The target was bacterial 50S ribosomal protein L30: MTDVATKPKGPSRRARKAAGGRAIKVTLVRSLIGSPRDQRETAKGLGLRKLRSHAVLEDTPAVRGMVRKIAHAVEVETVEKP

The starting antibody Fv, numbered sequentially along each chain, was: VH: EVQLQQSGPELVQPGASVKISCKTSGYSFTTSQIHWVKQSHGKSLEWIGGIITVLDVASYKQSFKDKATLTVDKSSSTAYMELNSLTSEDSAVYYCATTKHDYWGQGTLVTVSA VL: DILLTQSPAILSVSPGERVSFSCRASQSINRELHWFQQRINGSPRLLIEYASTLQSGIPSRFSGSGSGTDFTLTINSVESEDIADYYCQQGDTYPYTFGSGTKLEIK

Structure prediction before any mutation:
Amino acid sequence: MTDVATKPKGPSRRARKAAGGRAIKVTLVRSLIGSPRDQRETAKGLGLRKLRSHAVLEDTPAVRGMVRKIAHAVEVETVEKP
Amino acid sequence: EVQLQQSGPELVQPGASVKISCKTSGYSFTTSQIHWVKQSHGKSLEWIGGIITVLDVASYKQSFKDKATLTVDKSSSTAYMELNSLTSEDSAVYYCATTKHDYWGQGTLVTVSA
Amino acid sequence: DILLTQSPAILSVSPGERVSFSCRASQSINRELHWFQQRINGSPRLLIEYASTLQSGIPSRFSGSGSGTDFTLTINSVESEDIADYYCQQGDTYPYTFGSGTKLEIK
């Protein structure tokens, strides 16, 4: 089962210069108190520990999957990397 | 001013698909979600799903997971909802709305003829 | 899914009267309860966010209260332009859900 294996790793260092990479800012805008454990652990894994906190993350498939799990509780925007 | 302009009404046969557009203006498409809501005649509102536009990441109510597909075209600031395998139960007005539901499209009537 | 129960289904009042709309959630949704107005042939319009926050452009005769499972929308002095259906919606978790609505009629 290899239908997802054609690009196993992120952009190589050789190719990364083009657009100056995108980051995303994820802000927790809804409390997850009383939410299922997997949602609370997802927020923790993103660095979102309390209401109105944010994290700046790379836009990767793994981060997108985590954001999807708590999409009701976050706001997301594109930011430029420093 | 924020505006969400939806595509016009659709009259379709059972088994067909439709794709409804929701073009936004005056609203930051790169920092928002677009949500979709169904309202059957004389009935309450039902949330279908939402899409995080900057990431192209969609979430669905379970009953719509195999019925609806949410997509975006960031270059035109337009969100889309495709409904497949239409039946008479899908006849409704469909709305798009912004993240906090503070701005709504005008609605798109979908009528599935028997 | 979180069930929102609105009561009554129909409110029929005279202009100038005070009216209240009830919305009850099947489990605590903290303050994640939002109120919408829908006039005939119109799109829903957000009135109250987060149980009690009045939206910009909404008349001050509208107010909201409640937390947990019991929520109330109030119009202090009903005007003829308030003829509409009113819905509550929970934003605590997916799937978002709406109440069945309360129709406001003016005698």
């Amino acid at each position: 089962m290899t239908d997802v294996a054609t690009k196993p790793k992120g952009p190589s260092r050789r190719a990364r210069k083009a657009a100056g990479g995108r980051a995303i800012k994820v802000t927790l805008v809804r409390s997850l108190i009383g939410s299922p454990r997997d949602q609370r652990e997802t927020a923790k894994g993103l660095g979102l520990r309390k209401l109105r906190s944010h994290a700046v993350l790379e836009d990767t498939p793994a981060v997108r999957g985590m954001v999807r799990k708590i999409a009701h509780a976050v706001e997301v925007e594109t930011v430029e990397k420093p | 001013e924020v505006q969400l302009q939806q595509s016009g009404p659709e009259l379709v046969q059972p088994g067909a698909s439709v794709k409804i557009s929701c073009k936004t203006s005056g609203y930051s498409f790169t920092t928002s979600q677009i949500h979709w809501v169904k309202q059957s005649h004389g009935k309450s509102l039902e949330w279908i799903g939402g899409i995080i536009t900057v990431l192209d990441v969609a979430s669905y109510k379970q009953s719509f997971k195999d019925k609806a597909t949410l997509t975006v075209d960031k270059s035109s600031s337009t969100a889309y909802m495709e409904l497949n395998s239409l039946t008479s139960e899908d006849s409704a007005v469909y709305y798009c709305a912004t993240t906090k539901h503070d701005y709504w499209g005008q609605g798109t009537l979908v009528t599935v003829s028997a | 899914d979180i069930l929102l129960t609105q009561s009554p289904a129909i409110l029929s009042v005279s202009p100038g009267e005070r009216v209240s709309f009830s919305c009850r959630a099947s489990q605590s949704i903290n303050r994640e309860l939002h109120w919408f107005q829908q006039r005939i042939n119109g799109s829903p319009r957000l009135l109250i966010e987060y149980a009690s926050t009045l939206q910009s452009g909404i008349p001050s005769r509208f107010s909201g209260s409640g937390s947990g499972t019991d929520f109330t929308l109030t119009i202090n002095s009903v005007e003829s332009e308030d003829i509409a259906d009113y819905y509550c919606q929970q934003g605590d978790t997916y799937p978002y859900t709406f109440g069945s609505g309360t129709k406001l009629e003016i005698k």

All the structures and outcomes described here were computed, and none was measured in a lab.

The first candidate, heavy-chain T31->Y / light-chain N30->Y, ranked lower than the starting design. Heavy-chain T31, in CDR-H1, had rested against target E77, while light-chain N30, in CDR-L1, had no consistent contact. With the two bulky tyrosines, the complex could not be modelled reliably, so neither could be singled out as the cause.

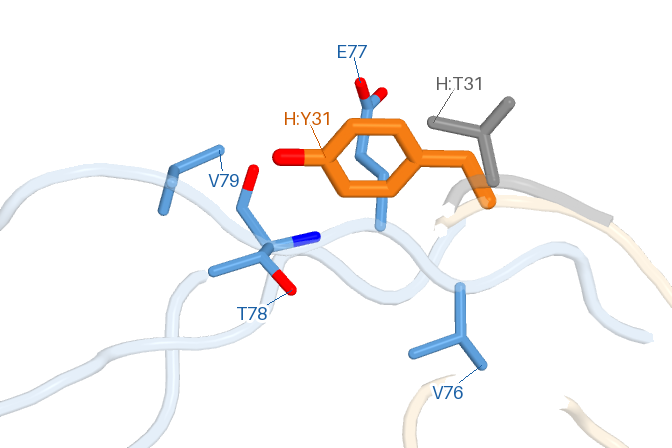
Heavy-chain T31->Y overlaid on the earlier pose near target V76 to V79, with the old side chain gray, the new one orange and the target blue. The close-ups each come from a single predicted structure, whose polar contacts are dashed; the text follows the consensus of the predictions, so the two can differ.

Light-chain Y94->D, on its own, ranked far lower. This CDR-L3 tyrosine had lain against A71 and H72, on a target helix. Aspartate replaced a broad aromatic surface with a short, charged side chain, and no dependable pose emerged. The ring was probably providing cover that a carboxylate could not.

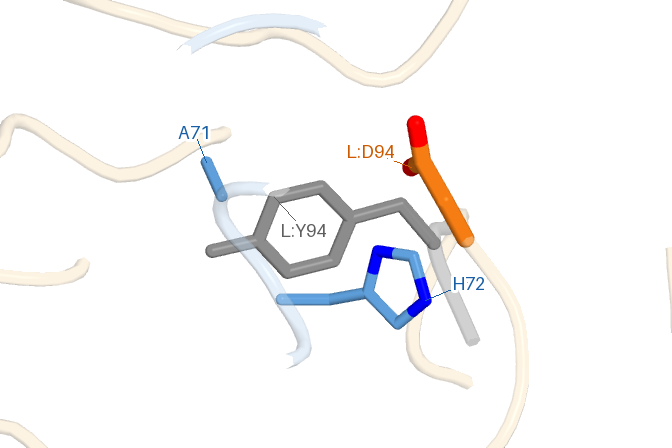
Light-chain Y94->D overlaid on the earlier pose, beside target A71 and H72.

Heavy-chain L55->M / heavy-chain V57->E / light-chain Y94->A was predicted to impair binding severely. In CDR-H2, L55 had nestled among target I24, R64, V67 and V76, with a backbone hydrogen bond to R64, and V57 had leaned on target R64 and R68. Glutamate might seem a natural partner for those arginines, but the placement became uncertain. Losing the light-chain tyrosine ring could have been enough to explain that.

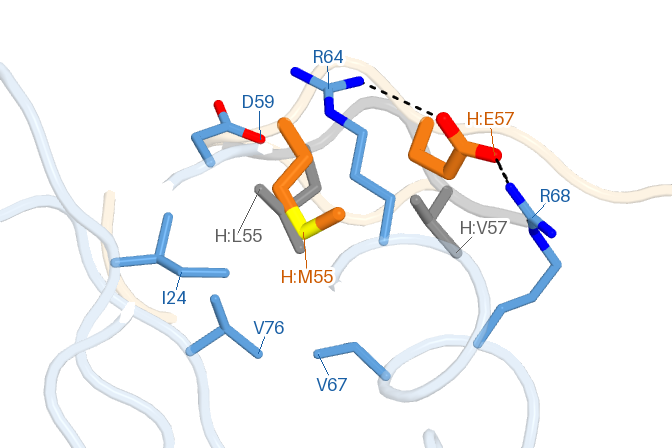
Heavy-chain L55->M and V57->E among target I24, D59, R64, V67, R68 and V76.

With heavy-chain S32->F / heavy-chain L55->K, predicted affinity was much lower. S32, in CDR-H1, had only grazed target V76, and L55 had occupied the largely hydrophobic patch around it. The new arrangement was unresolved. A lysine charge among nonpolar side chains and near target R64 was one plausible problem, and crowding by the phenylalanine was another.

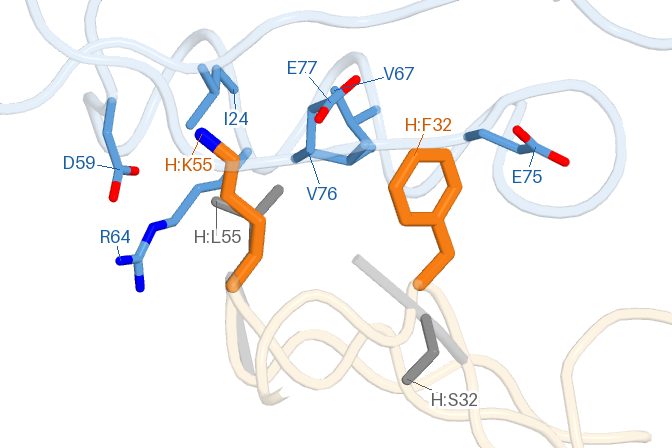
Heavy-chain L55->K and S32->F overlaid on the earlier pose, near target I24, R64, V67 and E75 to E77.

Heavy-chain Q33->I / light-chain Y94->G ranked far lower and gave no trustworthy pose. Q33, in CDR-H1, had hydrogen-bonded to the backbone of target A71, which an isoleucine side chain cannot do. Glycine also removed the ring that covered target A71 and H72, so both swaps took something from the same spot.

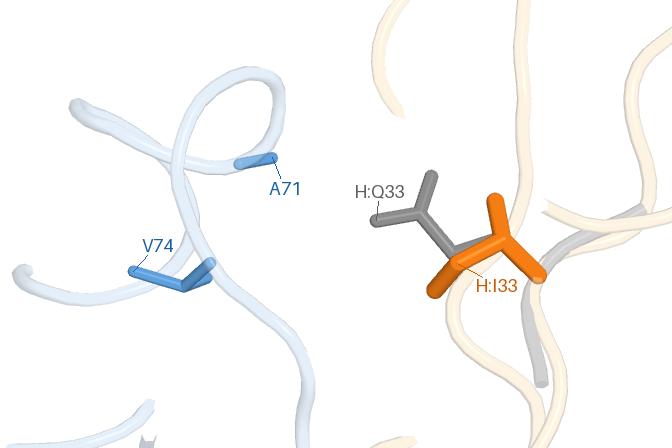
Heavy-chain Q33->I overlaid on the earlier pose, next to target A71 and V74.

Predicted binding was reduced by light-chain E32->Q / light-chain Y94->H. E32, in CDR-L1, had formed a salt bridge with R30 in a target loop. Glutamine kept the shape but gave up the charge, and histidine offered target A71 and H72 a smaller, more polar ring. These looked like gentle swaps, yet together they left the binding geometry in doubt.

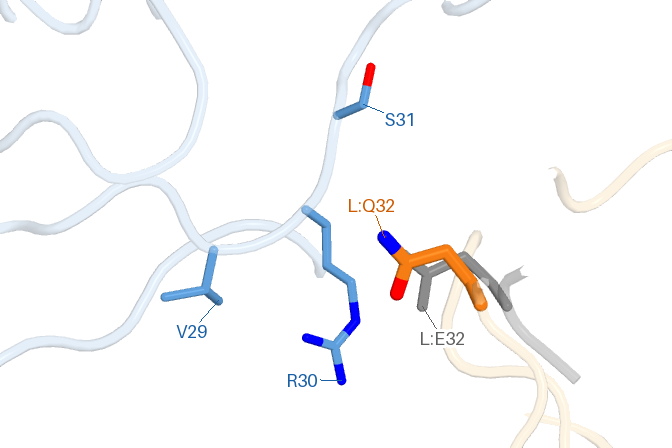
Light-chain E32->Q beside target V29, R30 and S31.

Next came heavy-chain T30->Y / heavy-chain T31->S / heavy-chain S59->F, which was predicted to bind much worse. T30 had skimmed the target strand from V76 to T78, T31 had met target E77, and S59, in CDR-H2, had brushed target R68 and A71. There may have been too little room for two aromatic rings, though without a reliable pose that remained a guess.

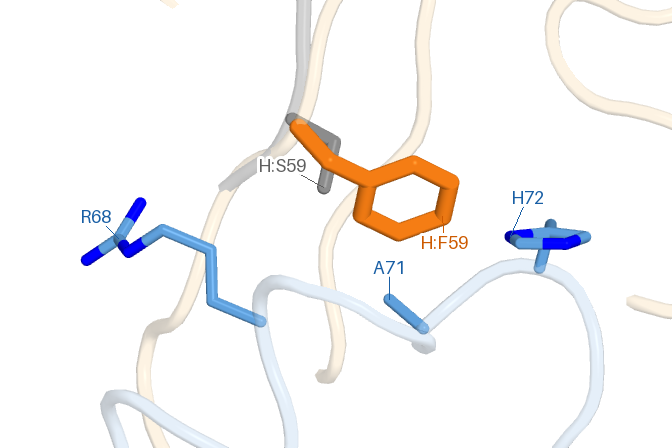
Heavy-chain S59->F near target R68, A71 and H72.

The single swap heavy-chain Q33->F ranked far lower. Phenylalanine could not reproduce the glutamine's hydrogen bond to the backbone of target A71, and the model failed to settle on a complex. Taken with the earlier isoleucine, this suggested that the position needed a flexible side chain with a polar tip.

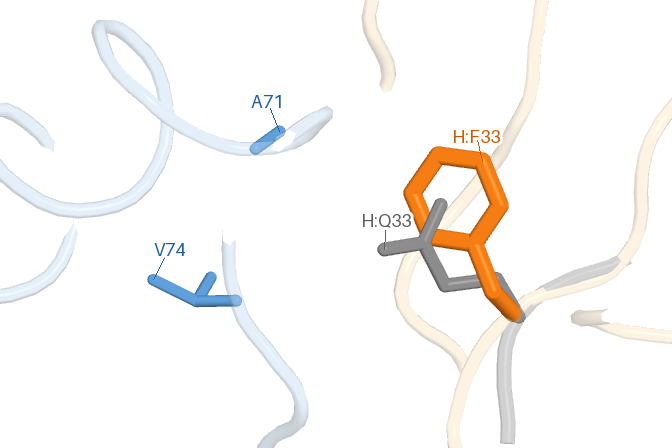
Heavy-chain Q33->F overlaid on the earlier pose, by target A71 and V74.

For heavy-chain S59->R / light-chain G91->A / light-chain Y96->F, predicted binding was sharply reduced. All three positions had made only glancing contact: S59 with target R68 and A71, and the CDR-L3 residues G91 and Y96 with target R30 and H72 respectively. An arginine near target R68 might have been repelled, but the pose was too uncertain to tell.

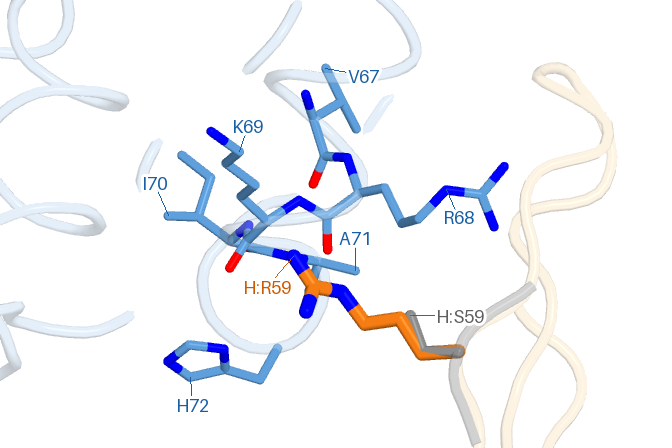
Heavy-chain S59->R overlaid on the earlier pose, alongside target V67 to H72.

Heavy-chain T31->P / light-chain Y96->D also ranked far lower, with no credible placement. Proline replaced the threonine that had met target E77, and aspartate replaced a ring lying lightly against target H72. Light-chain position 96 typically sits where the two antibody chains meet, so a charge there may have unsettled the binding site itself.

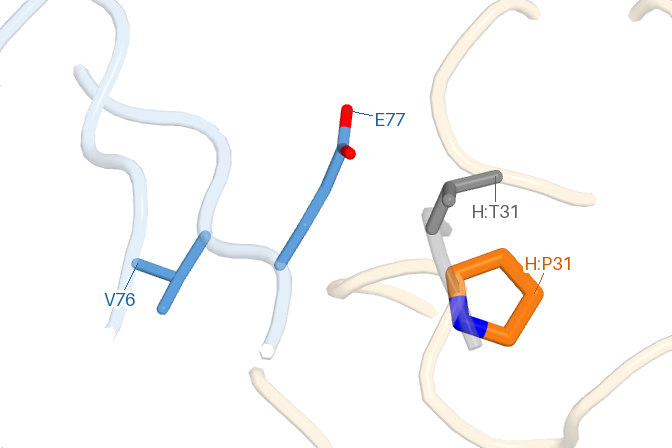
Heavy-chain T31->P near target V76 and E77.

Heavy-chain L55->M, this time alone, was predicted to improve binding and became the running best. Methionine kept the leucine's contacts with target I24, R64, V67 and V76 and extended to D59 and V63, although the backbone hydrogen bond to R64 was no longer seen. Its longer, unbranched side chain apparently fitted the patch more fully while staying nonpolar. The earlier setback involving this swap therefore probably came from its companions.

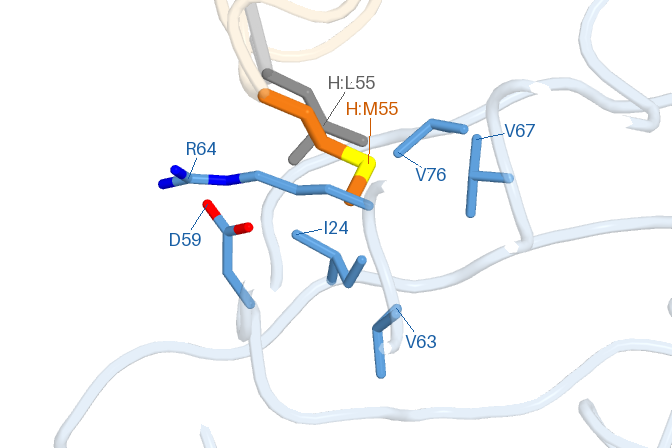
Heavy-chain L55->M among target I24, D59, V63, R64, V67 and V76.

Heavy-chain M55->D / light-chain T93->N ranked far below the new running best, and its pose was unreliable. T93, in CDR-L3, had made only faint contact with target H72, so the aspartate was the likelier culprit. It put a short, charged group against target I24, V67 and V76, and near the like-charged D59.

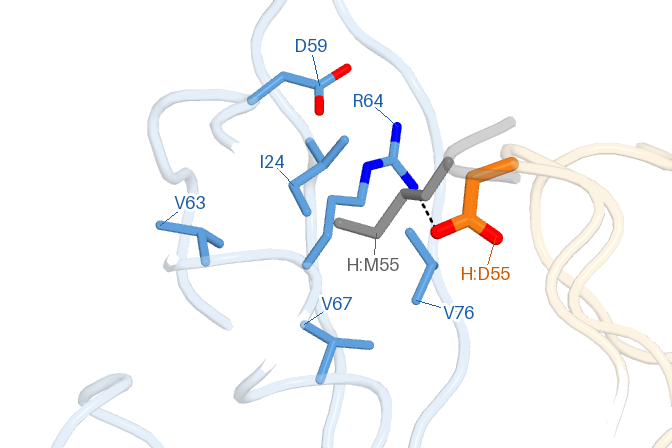
Heavy-chain M55->D with target I24, D59, V63, R64, V67 and V76.

Predicted affinity was lower for heavy-chain T31->N / heavy-chain M55->L / light-chain T93->S. The asparagine still met target E77, and the serine still brushed target H72. The visible difference lay with leucine, which held on to target I24, D59, V67 and V76 but lost V63 and R64. That fitted the earlier preference for methionine.

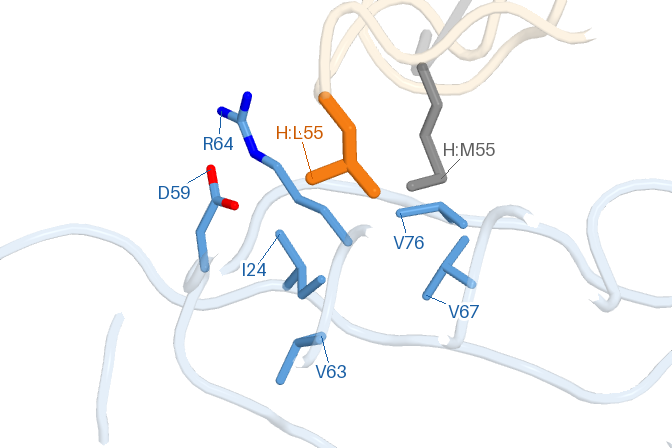
Heavy-chain M55->L amid target I24, D59, V63, R64, V67 and V76.

Heavy-chain D102->K / light-chain D92->W ranked higher, and both swaps were carried forward. In CDR-L3, D92 had only skimmed target R30 and H72, whereas tryptophan lay against R30 and made a backbone hydrogen bond to it. A broad aromatic ring is a good partner for arginine's flat, charged end. Heavy-chain position 102, in CDR-H3, had no lasting contact before or after, so the tryptophan was the more evident explanation, though it was not tested alone. Elsewhere, heavy-chain V54 gained contact with target E77, and heavy-chain framework K74 came close to the like-charged target R22.

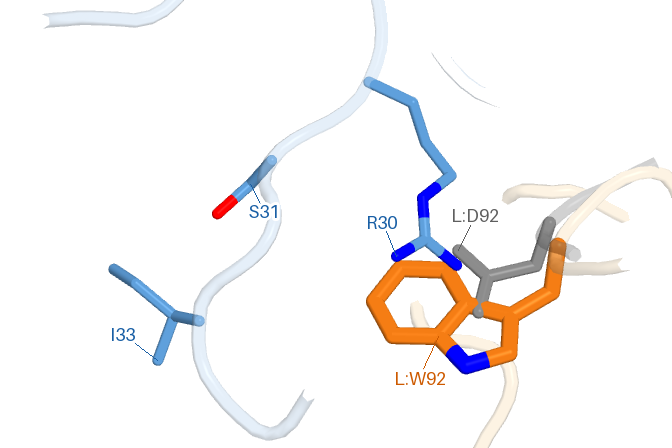
Light-chain D92->W beside target R30, S31 and I33.

With heavy-chain Q33->K / heavy-chain V57->I, predicted binding was improved, and this candidate took over as the running best. Lysine kept the hydrogen bond to the target's A71 backbone and added one to that of V74, as suits a long side chain tipped with a donor. Isoleucine retained target R64 and R68 and also reached V67. Either swap could have helped.

The pose shifted too. Heavy-chain M55 gained a backbone hydrogen bond to target R64 but lost V63, heavy-chain T69 met target K9, and heavy-chain K74 moved away from target R22.

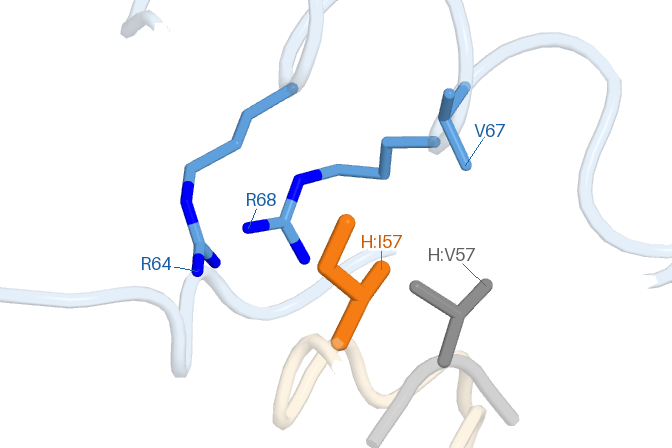
Heavy-chain V57->I against target R64, V67 and R68.

Heavy-chain I57->D / light-chain Y94->I was predicted to bind far worse. Aspartate formed salt bridges with target R64 and R68 but gave up V67, while the light-chain isoleucine left target A71 and H72 and merely grazed R68. In the shifted pose, heavy-chain I52 lost target A71 and V76, T69 lost target K9, and heavy-chain K74 and K100 sat near target R22 and R30, both like charges. The salt bridges, even with a new backbone hydrogen bond from heavy-chain V54 to target R22, evidently did not make up for these changes.

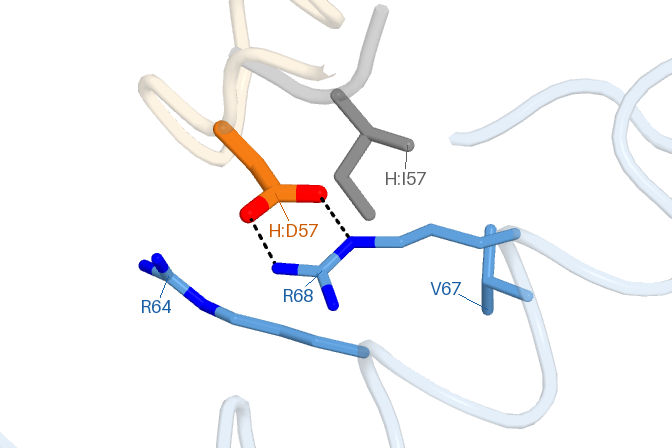
Heavy-chain I57->D facing target R64, V67 and R68.

Heavy-chain D56->Y / light-chain Y94->R ranked far lower and could not be placed with any certainty. D56, in CDR-H2, had no regular partner on the target. Suspicion fell more on the arginine, which replaced the ring over target A71 and H72 with a flexible, positively charged side chain.

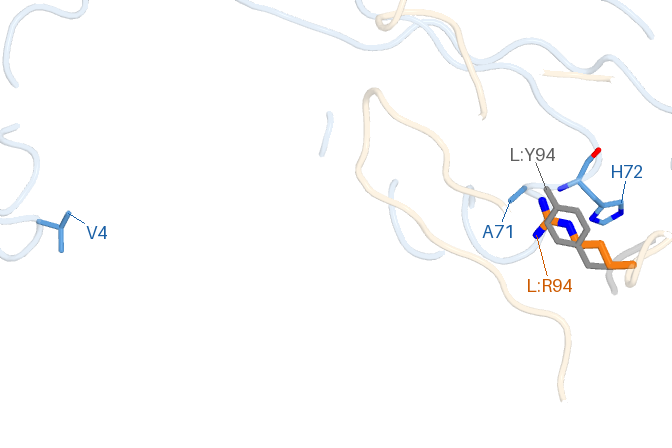
Light-chain Y94->R near target V4, A71 and H72.

Heavy-chain T31->P / heavy-chain D56->N / light-chain Y96->F ranked higher, and all three swaps were kept. Their own contacts did not explain why: proline lost target E77, asparagine stayed out of steady contact, and phenylalanine brushed target H72 as tyrosine had. The pose moved, however, and heavy-chain S32 gained a hydrogen bond to the backbone of target V76, perhaps because the neighbouring proline reshaped CDR-H1. Heavy-chain T69 lost target K9, and heavy-chain K74 again approached target R22. The proline and phenylalanine had each appeared in a much lower-ranked candidate, a reminder that a grouped result says little about any one swap.

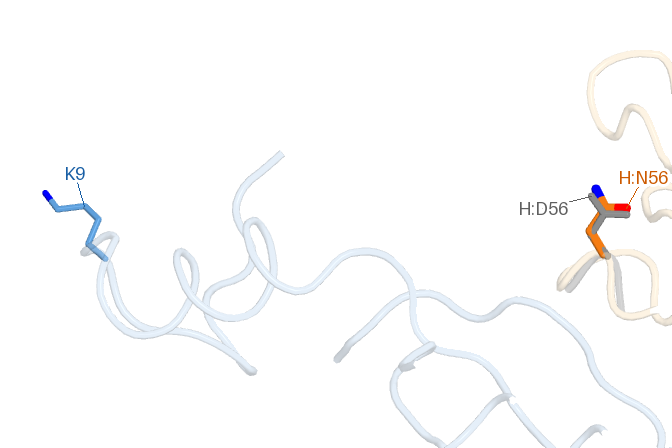
Heavy-chain D56->N shown with target K9.

That candidate was the best overall, ranking far above the start with a confidently predicted interface. It carried heavy-chain T31->P / Q33->K / L55->M / D56->N / V57->I / D102->K and light-chain D92->W / Y96->F.

Its sequence was: VH: EVQLQQSGPELVQPGASVKISCKTSGYSFTPSKIHWVKQSHGKSLEWIGGIITVMNIASYKQSFKDKATLTVDKSSSTAYMELNSLTSEDSAVYYCATTKHKYWGQGTLVTVSA VL: DILLTQSPAILSVSPGERVSFSCRASQSINRELHWFQQRINGSPRLLIEYASTLQSGIPSRFSGSGSGTDFTLTINSVESEDIADYYCQQGWTYPFTFGSGTKLEIK

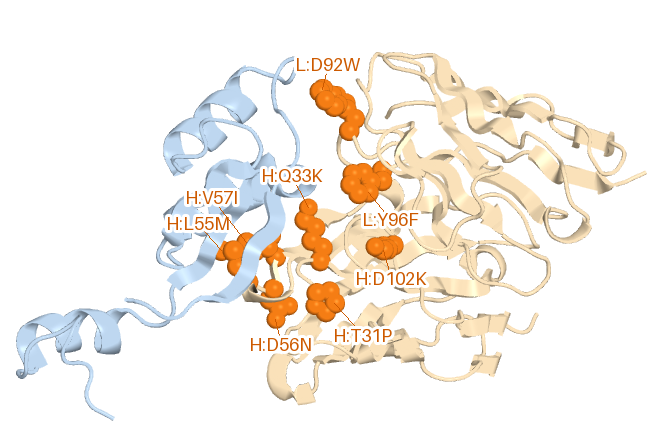
The whole final complex, with the target pale blue, the binder pale orange and the side chains that differ from the start as orange spheres.

For this target, the predictions favored a nonpolar CDR-H2. Heavy-chain M55 filled the patch formed by target I24, R64, V67 and V76, and was the only swap shown to rank higher on its own. Around it, heavy-chain I52, V54 and I57 covered target R64, V67, R68, A71, V76 and E77. Next door, the target's exposed backbone suited hydrogen-bonding side chains, with heavy-chain K33 reaching A71 and V74 and heavy-chain S32 reaching V76. Heavy-chain S32 and T99 also lay against target E75.

On the light chain, the predictions favored large aromatics: Y94 over target A71 and H72, and W92 against target R30, with light-chain E32 alongside. Every candidate that replaced Y94 ranked lower, although only aspartate was tried alone.

They argued against giving up that tyrosine or putting a hydrophobic side chain at heavy-chain position 33. Charges at heavy-chain positions 55 and 57 also fared badly, though always alongside other swaps. Even beside the target's arginines, the best-ranked designs relied chiefly on close packing and hydrogen bonds to the backbone.